A nanobody against the ribonuclease VapC

The starting design was a 121-residue nanobody modelled against a largely helical face of the bacterial ribonuclease VapC. All structures and outcomes described here were computed, and none was confirmed by experiment. Residues are numbered sequentially along each chain, without an antibody numbering scheme.

Target sequence: MARGSIKVPAGPLVLDSSCWLEVFGATDRAKLYQNAAADPTLLVVPVVTLYEVYKTLRRIRDASIASRAAAYMQQGDVVELDAALCLAAADNGLPFADSLIYATALARGATLWTQDAHFDGLPGVKYFPKS

Starting binder sequence: QVQLQESGGGLVQPGGSLRLSCAASGFTSDDGSESWVRQAPGEGREWVSFILILIELPYYADSVKGRFTIARDNVKNTLYLLMDSLKSDDTAVYYCAKGEKPPGRRPRLYWGQGTQVTVSS

Predicted complex (target, then binder):
């Protein structure tokens, strides 16, 4: 992208729930993630991330925005849960939702983009600190 | 079959204005994104602006924010980019892009052929 913009990788990527919320909220930090969110062919969407974004938007905005955001996220590759994925997640040492998100990214060979510091340093993670 | 056709490019002086159009046909839904992407000679592609159709919120690159406006005419199924206060750095081929996810298939991103915008004295 132009100077100051975050380059989007050629391969698949997962946006963590907070990254999606920056985009849908058009916050100052949305510019870090918006180009990644613009191209659904790059997006891998863990079903847990769909849940978290919908639930949060329903609470802080309204049902209409939450439904429309969820519909957009489903333009990407939504990855359902199965037993193998859940067991892989259980082995990775992260809290419940984060473990499933990370396991999904690994299963698809996707880079996980996140603002959450507990992912910092894990393989396949691009960490965007808030401070 | 899906088609995207850009128009409205041309030669303009710095400070001038242009309106780009992208007519879309053959798409089965309007649930995704519609984008303007530019590529200057010898450079990579830059996402200039896009709109998430269902969210109805536009997004802009910092380089064009305040100068460019993305708009959509739902009746004509046409995406616009209104470019004001053009600078030499805006010289590029401008492409429109539109996503579609057919049922049971992976998402695809379709591109138009591009329209040249040249800003020079």
């Amino acid at each position: 992208m132009a100077r100051g913009s975050i380059k989007v990788p050629a391969g698949p990527l997962v946006l963590d729930s907070s990254c999606w919320l920056e985009v849908f909220g058009a916050t100052d930090r949305a510019k870090l993630y918006q180009n990644a969110a613009a191209d659904p062919t790059l997006l891998v969407v863990p079903v847990v991330t769909l849940y978290e974004v919908y639930k949060t938007l329903r609470r802080i905005r309204d049902a209409s925005i939450a439904s429309r955001a969820a519909a957009y996220m489903q333009q990407g590759d939504v990855v359902e849960l199965d037993a193998a994925l859940c067991l892989a997640a259980a082995d990775n040492g992260l809290p419940f939702a984060d473990s499933l998100i990370y396991a999904t990214a690994l299963a698809r060979g996707a880079t996980l983009w996140t603002q959450d510091a507990h992912f910092d340093g894990l393989p396949g993670v691009k960490y965007f600190p808030k401070s | 079959q899906v088609q995207l056709q850009e128009s409205g490019g041309g030669l303009v002086q710095p400070g001038g204005s242009l309106r780009l159009s992208c007519a879309a046909s053959g798409f089965t839904s309007d649930d995704g994104s519609e984008s303007w992407v530019r590529q200057a000679p010898g450079e990579g592609r830059e996402w200039v602006s896009f709109i998430l159709i269902l969210i109805e919120l536009p997004y802009y690159a910092d380089s064009v924010k305040g100068r460019f406006t993305i708009a959509r005419d739902n009746v004509k199924n046409t995406l616009y980019l209104l470019m004001d206060s053009l600078k030499s750095d805006d010289t590029a081929v401008y492409y429109c892009a539109k996503g579609e996810k057919p049922p049971g298939r992976r998402p695809r991103l379709y591109w138009g052929q591009g329209t040249q915008v040249t800003v020079s004295s």

The binder's CDR2 supplied much of the nonpolar contact. F50 lay against target Q34 and A38, L52 against target F24 and Y72, and I55 against target F24, R68 and A69. Hydrogen bonds joined the L54 backbone to target R68, and Y59 to the backbone of target V23. From the framework, W47 covered target N35, A38 and D39, the Y60 backbone bonded to target Q34, and D62 paired with target K31. S33 in CDR1 met target A38 and Y72, while K101, R106 and P107 in CDR3 lay along target P40, T41 and the stretch from Q74 to D77.

Each trial edited the best binder so far, called the parent, and edits were carried forward only when they improved on it.

For this binder, the first edit, S33M, was predicted to hinder binding severely. The serine had hydrogen-bonded to the backbone of target A38 and rested against target Y72, whereas the variant could not be placed with confidence. Methionine lacks the hydroxyl and is much longer, so it probably both lost the bond and crowded the site.

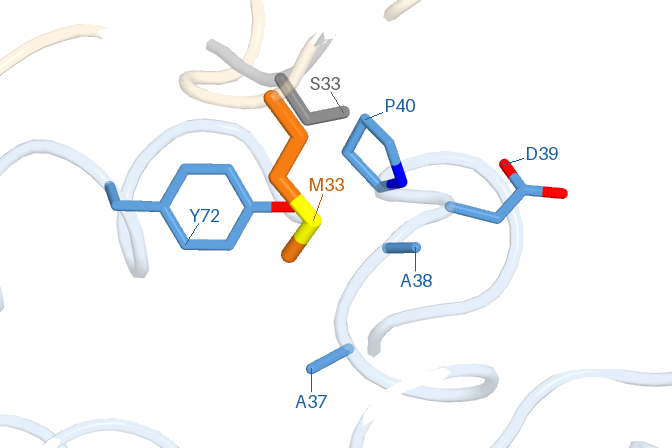
S33M laid onto the parent's pose, with the old side chain gray, the new one orange, and target A37, A38, D39, P40 and Y72 blue. Throughout, dashed lines are the polar contacts of just the one model drawn; a bond that most other predictions lack is treated as absent in the text.

With D31A, in CDR1, the modelled binder gripped the target better. The aspartate had only grazed target Y72 and Q75, while the alanine settled against Q75. Removing a charge with no partner may have made this edge cheaper to bury. The gain came even though binder K101 lost its hydrogen bonds to the backbone of target Q74 and G76, and the variant became the parent.

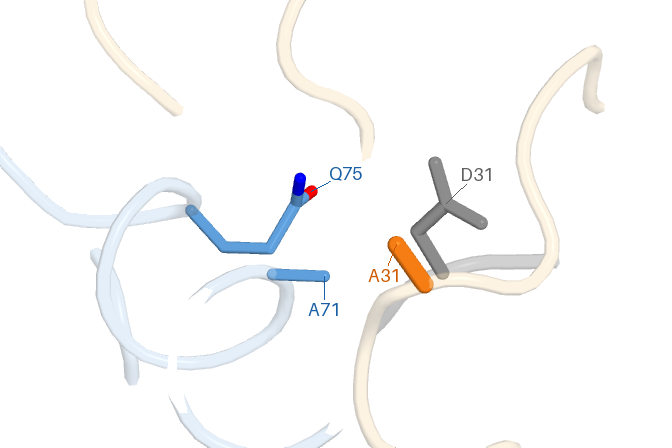
D31A beside target A71 and Q75.

With K101D, the binder was expected to bind far less tightly. The lysine had lain against target Q74 and Q75, and with aspartate no reliable pose emerged. Those glutamines end a helix, where exposed backbone carbonyls tend to favor a positive neighbor, so a short, negative side chain was probably a poor match.

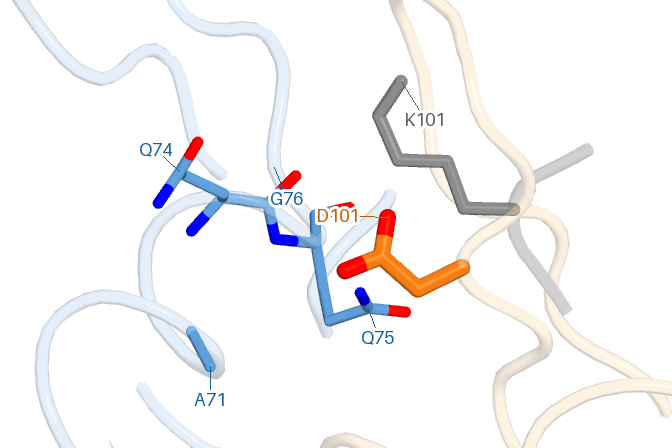
K101D laid onto the parent's pose, with target A71, Q74, Q75 and G76.

With L109H in place in CDR3, predicted binding was much worse. The leucine had leaned on target D39, and the histidine variant had no well-defined position on the target. Although a polar ring might seem suited to an aspartate, the result suggested that the leucine's shape or nonpolar surface mattered more.

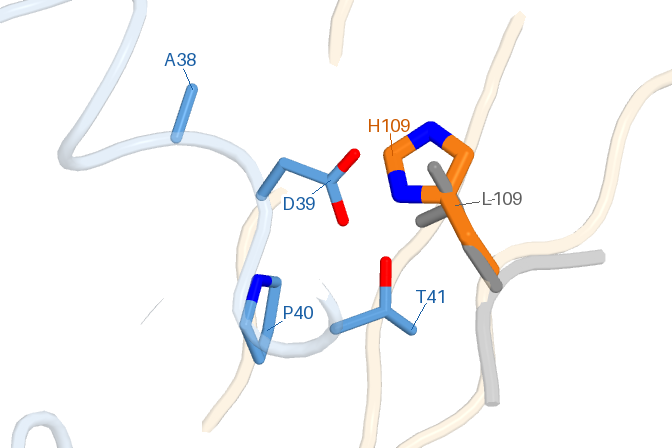
L109H beside target A38, D39, P40 and T41.

The R108T variant's computed affinity was roughly maintained. Arginine and threonine alike only brushed target T41, consistent with a peripheral position that asked little of its side chain. Binder P107 lost its contact with target Q75 at no evident cost, and the parent was retained.

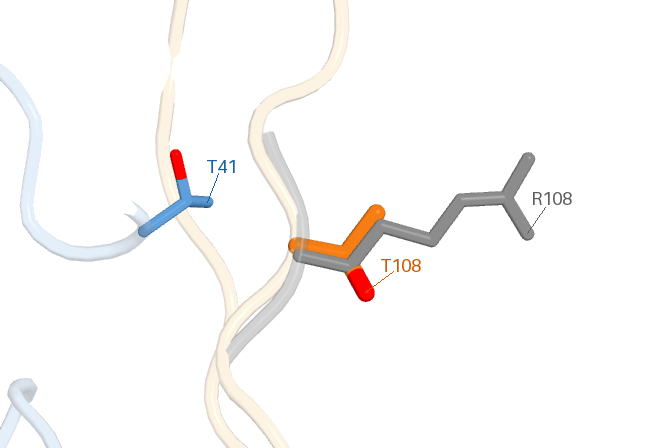
R108T beside target T41.

For this binder, P107G was predicted to hinder binding greatly. The proline had fitted against target P40, T41, Q75 and G76, and without it the binding mode became uncertain. Glycine removes the ring and frees the backbone, so this parent may have relied on the proline for packing, for holding CDR3 in shape, or for both.

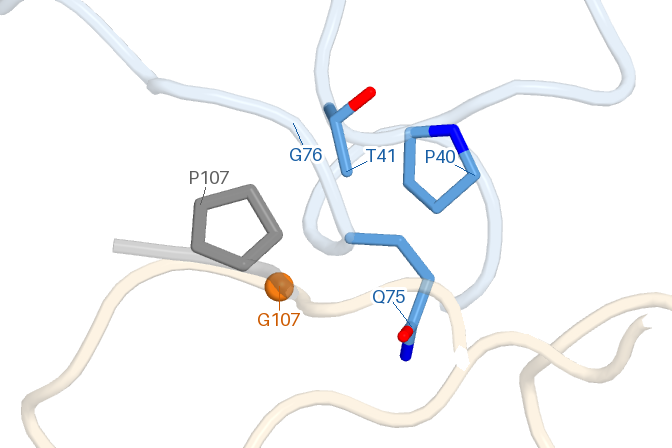
P107G among target P40, T41, Q75 and G76.

With S35D, the binder's modelled grip was far worse. The serine had made only glancing contact with target A38, yet the variant found no convincing pose. So small a contact did not explain the loss, although a carboxylate may have been hard to accommodate in a sheltered spot.

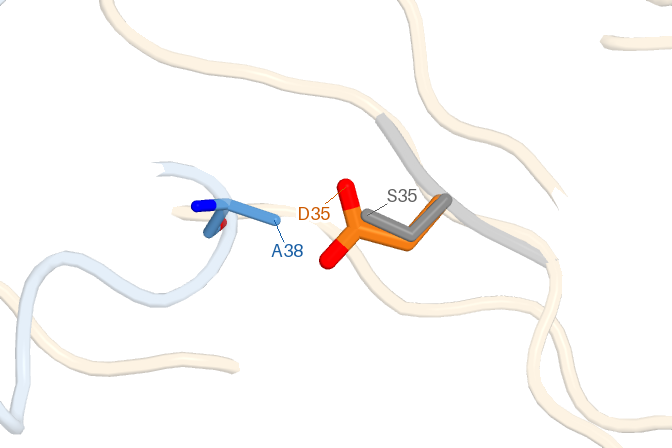
S35D laid onto the parent's pose, beside target A38.

With A31I and P107G together, the binder was expected to bind much less tightly. In the parent, A31 had touched target Q75, and P107 had met target P40, T41, Q75 and G76. The variant could not be placed reliably. Since P107G alone had already done comparable harm, the trial revealed little about isoleucine at position 31.

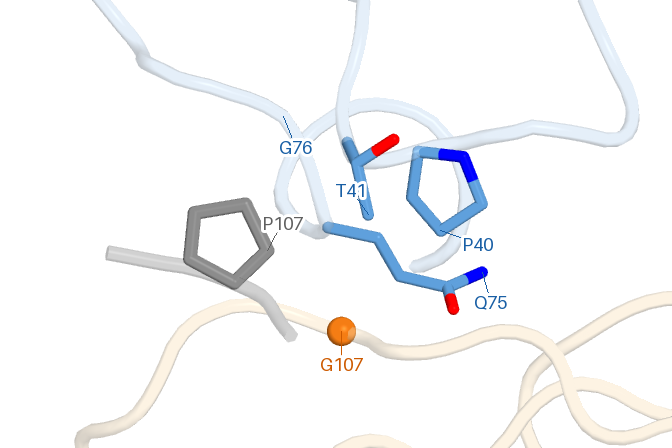
P107G, one of the paired edits, with target P40, T41, Q75 and G76.

With K101Q in place, predicted binding fell sharply. The lysine's packing against target Q74 and Q75 gave way to an uncertain pose. Glutamine keeps much of lysine's reach and can donate hydrogen bonds, but it is neutral. Taken with K101D, this pointed to a need for positive charge at the end of the target helix.

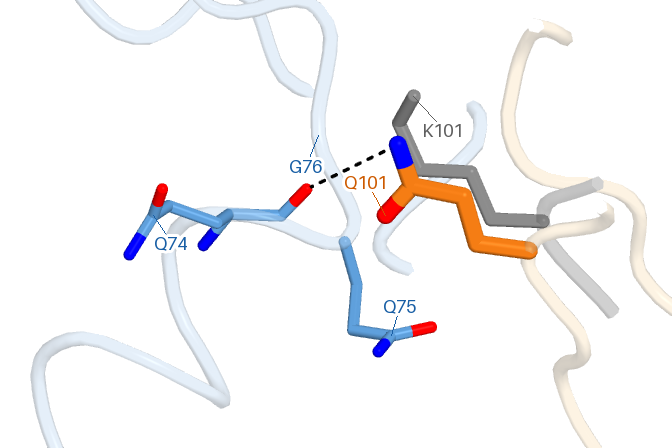
K101Q beside target Q74, Q75 and G76.

The computed affinity of the variant carrying S33T and F50L decreased steeply. Both original residues had met target A38, with the serine also touching target Y72 and the phenylalanine target Q34, and no dependable pose remained. Threonine's extra methyl may have crowded the site, or leucine may have failed to replace the broad aromatic face, but the trial could not separate the two.

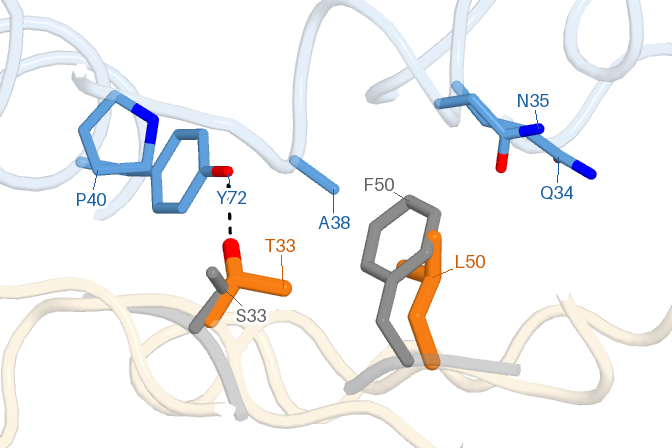
S33T and F50L with target Q34, N35, A38, P40 and Y72.

For this binder, L52I was predicted to help binding. Isoleucine lay against target F24 and Y72 just as leucine had, and binder P107 lost its contact with target Q75, so the contacts alone did not account for the gain. Branching closer to the backbone may have fitted the aromatic rings better or steadied CDR2. The edit was carried forward.

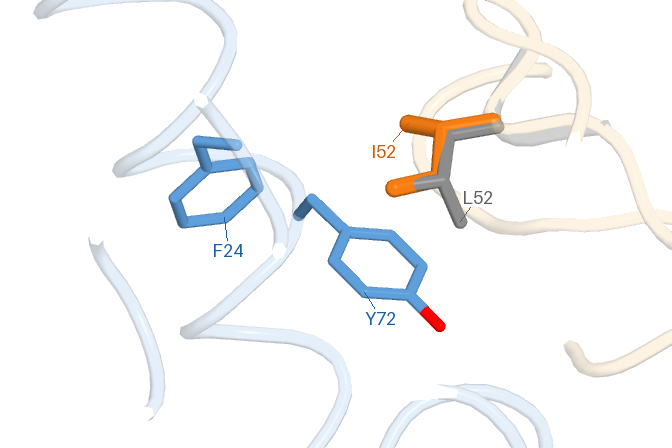
L52I against target F24 and Y72.

With G32Q and L109N, the modelled binder gripped the target far worse. G32 had skimmed target Y72 and Q75, and L109 in this parent only grazed target D39, P40 and T41. The variant had no settled pose. The loss echoed the earlier polar replacement of L109, but adding a side chain at G32 could equally have distorted CDR1.

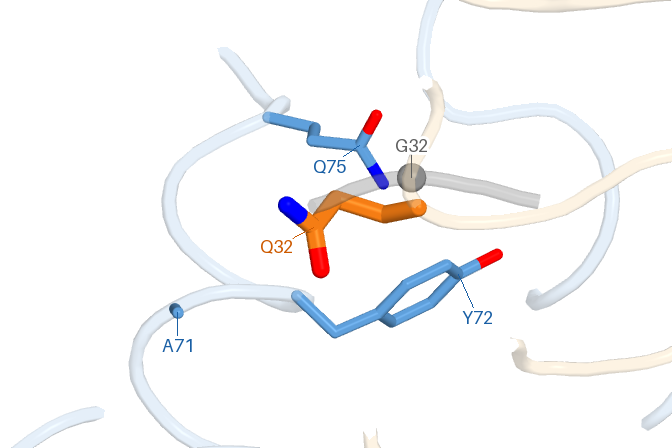
G32Q, one of the paired edits, with target A71, Y72 and Q75.

With I55L, the binder was expected to bind more tightly. In the parent, isoleucine had reached target F24 and R68, and leucine kept these while adding target I65 and A69. Its branch lies farther from the backbone, which probably spread the same nonpolar bulk over more of the helix surface. This variant became the parent.

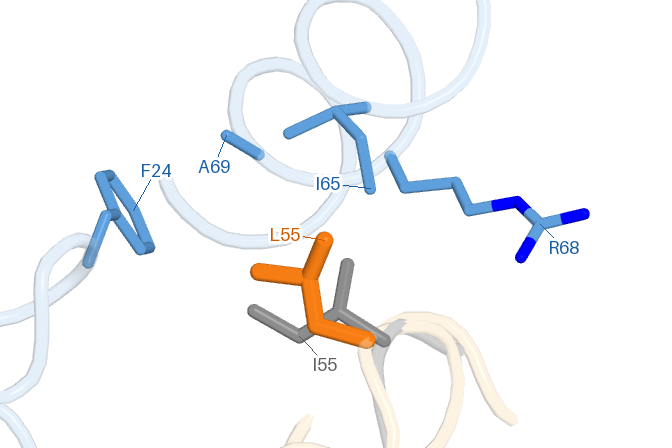
I55L among target F24, I65, R68 and A69.

With E34M in place in CDR1, predicted binding was about the same. Neither glutamate nor methionine made a lasting contact with the target, which probably explained why removing the charge mattered so little. The edit was not kept.

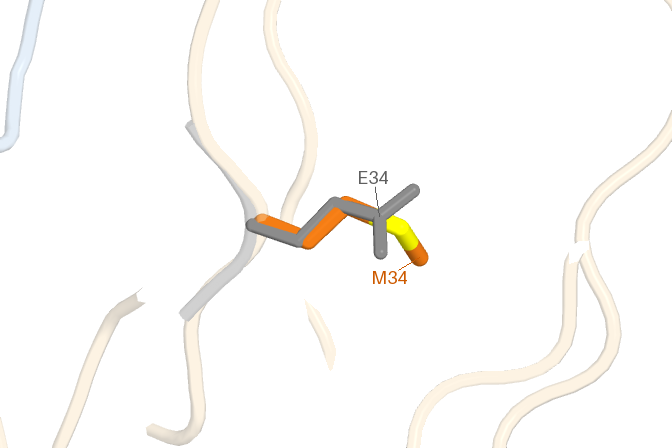
E34M, with no target residue close enough to be drawn.

The computed affinity of the variant carrying G99T and P107G increased. G99 had scarcely reached target P40, whereas threonine packed against target T41. At position 107, proline's contacts with target P40, T41 and G76 dwindled to a light touch on target T41 and Q75. Elsewhere, binder K101 gained contact with target Q74 and binder L109 with target D39, while binder A31 left target Q75.

P107G had been very damaging earlier, so the threonine may have provided another support for CDR3. However, G99T was never tried alone, and the parent had since acquired L52I and I55L, which might also have made the proline dispensable. Both edits were carried forward.

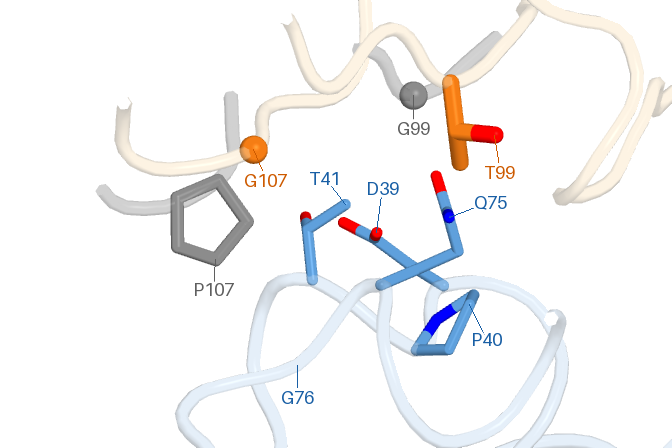
G99T and P107G with target D39, P40, T41, Q75 and G76.

For this binder, K101R was predicted to leave binding about unchanged. Lysine had rested on target Q74 and Q75, while arginine kept the Q75 contact and hydrogen-bonded to the backbone of target Q75 and G76. The added bonds brought no clear benefit, supporting the inference that a long, positive side chain was the main requirement. The parent kept its lysine.

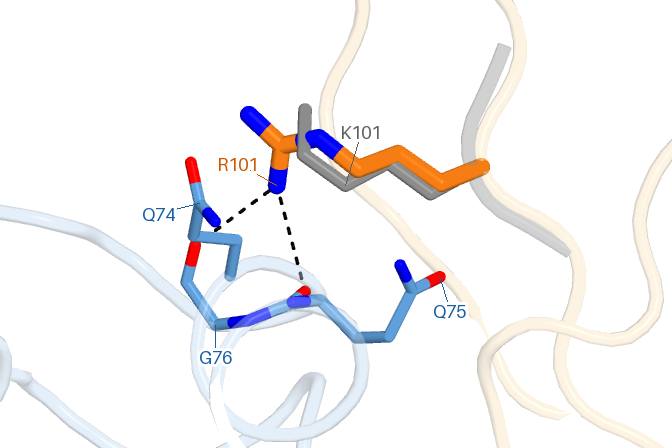
K101R beside target Q74, Q75 and G76.

With E34M, tried again on the newer parent, the modelled grip stayed about the same. Once more, neither side chain engaged the target steadily. A salt bridge appeared between binder R106 and target D77 without a clear advantage, and the edit was left out.

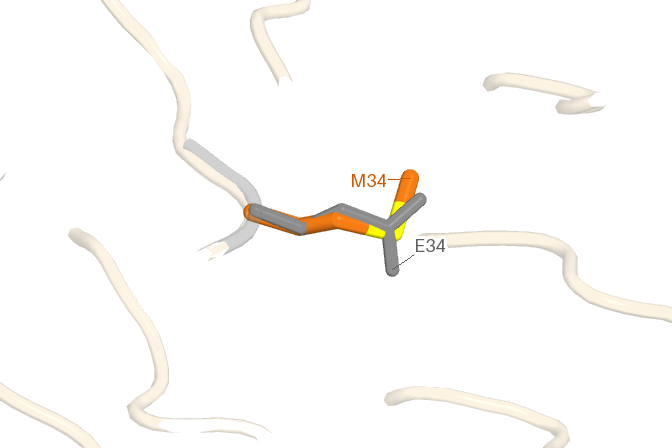
E34M in the newer parent, with no target residue near enough to be drawn.

With S33W and L55Y, the binder was expected to bind far less tightly. Large aromatic rings replaced both the serine bonded to the backbone of target A38 and the leucine fitted among target F24, I65, R68 and A69, and no trustworthy pose resulted. Crowding at position 33 would agree with S33M, although the tyrosine could also have been responsible.

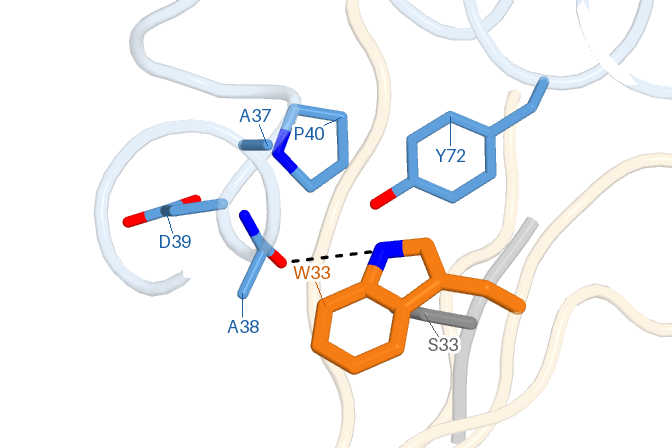
S33W, one of the paired edits, with target A37, A38, D39, P40 and Y72.

The best design overall carried D31A, L52I, I55L, G99T and P107G. Its interface was modelled with confidence, and its predicted binding was far better than that of the starting design.

Final binder sequence: QVQLQESGGGLVQPGGSLRLSCAASGFTSDAGSESWVRQAPGEGREWVSFIIILLELPYYADSVKGRFTIARDNVKNTLYLLMDSLKSDDTAVYYCAKTEKPPGRRGRLYWGQGTQVTVSS

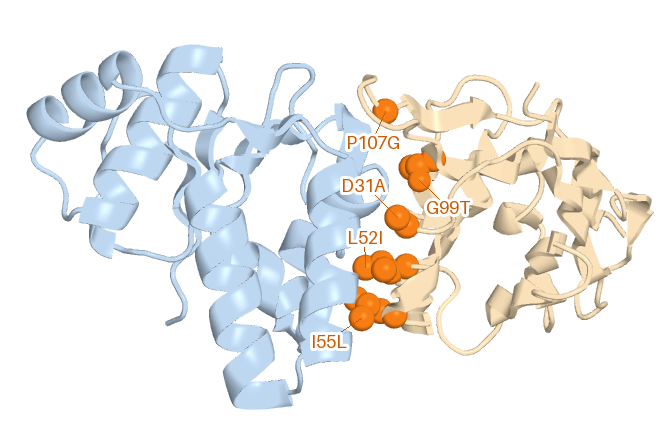
The final complex, with the target pale blue, the binder pale orange, and the side chains that differ from the start as orange spheres.

The predictions favored a binder that covered target F24 and its neighbors with closely fitted aliphatic side chains. Isoleucine was preferred at binder position 52 and leucine at 55, with L57 also reaching target F24. Binder W47, F50 and Y59 supplied aromatic packing along target Q34 to D39, and binder L54, Y59 and Y60 kept their hydrogen bonds, although none of these was tested by a single edit. The favored binder also had a small serine at 33 to meet the backbone of target A38, lysine or arginine at 101 beside the end of the target helix, and leucine at 109 against target D39. Alanine was preferred to aspartate at binder position 31, and threonine at 99, against target T41, did well in combination with glycine at 107.

The predictions argued against bulk at binder position 33, aspartate at 35, a neutral or acidic residue at 101, and probably a polar residue at 109. They also advised caution in removing binder P107 without other support for the interface. Binder positions 34 and 108 tolerated the replacements tried, and the starting salt bridges to target K31 and D77 were absent from the final interface. Close nonpolar fit, a small hydrogen-bonding residue and a well-placed positive charge appeared to matter most against this face of VapC.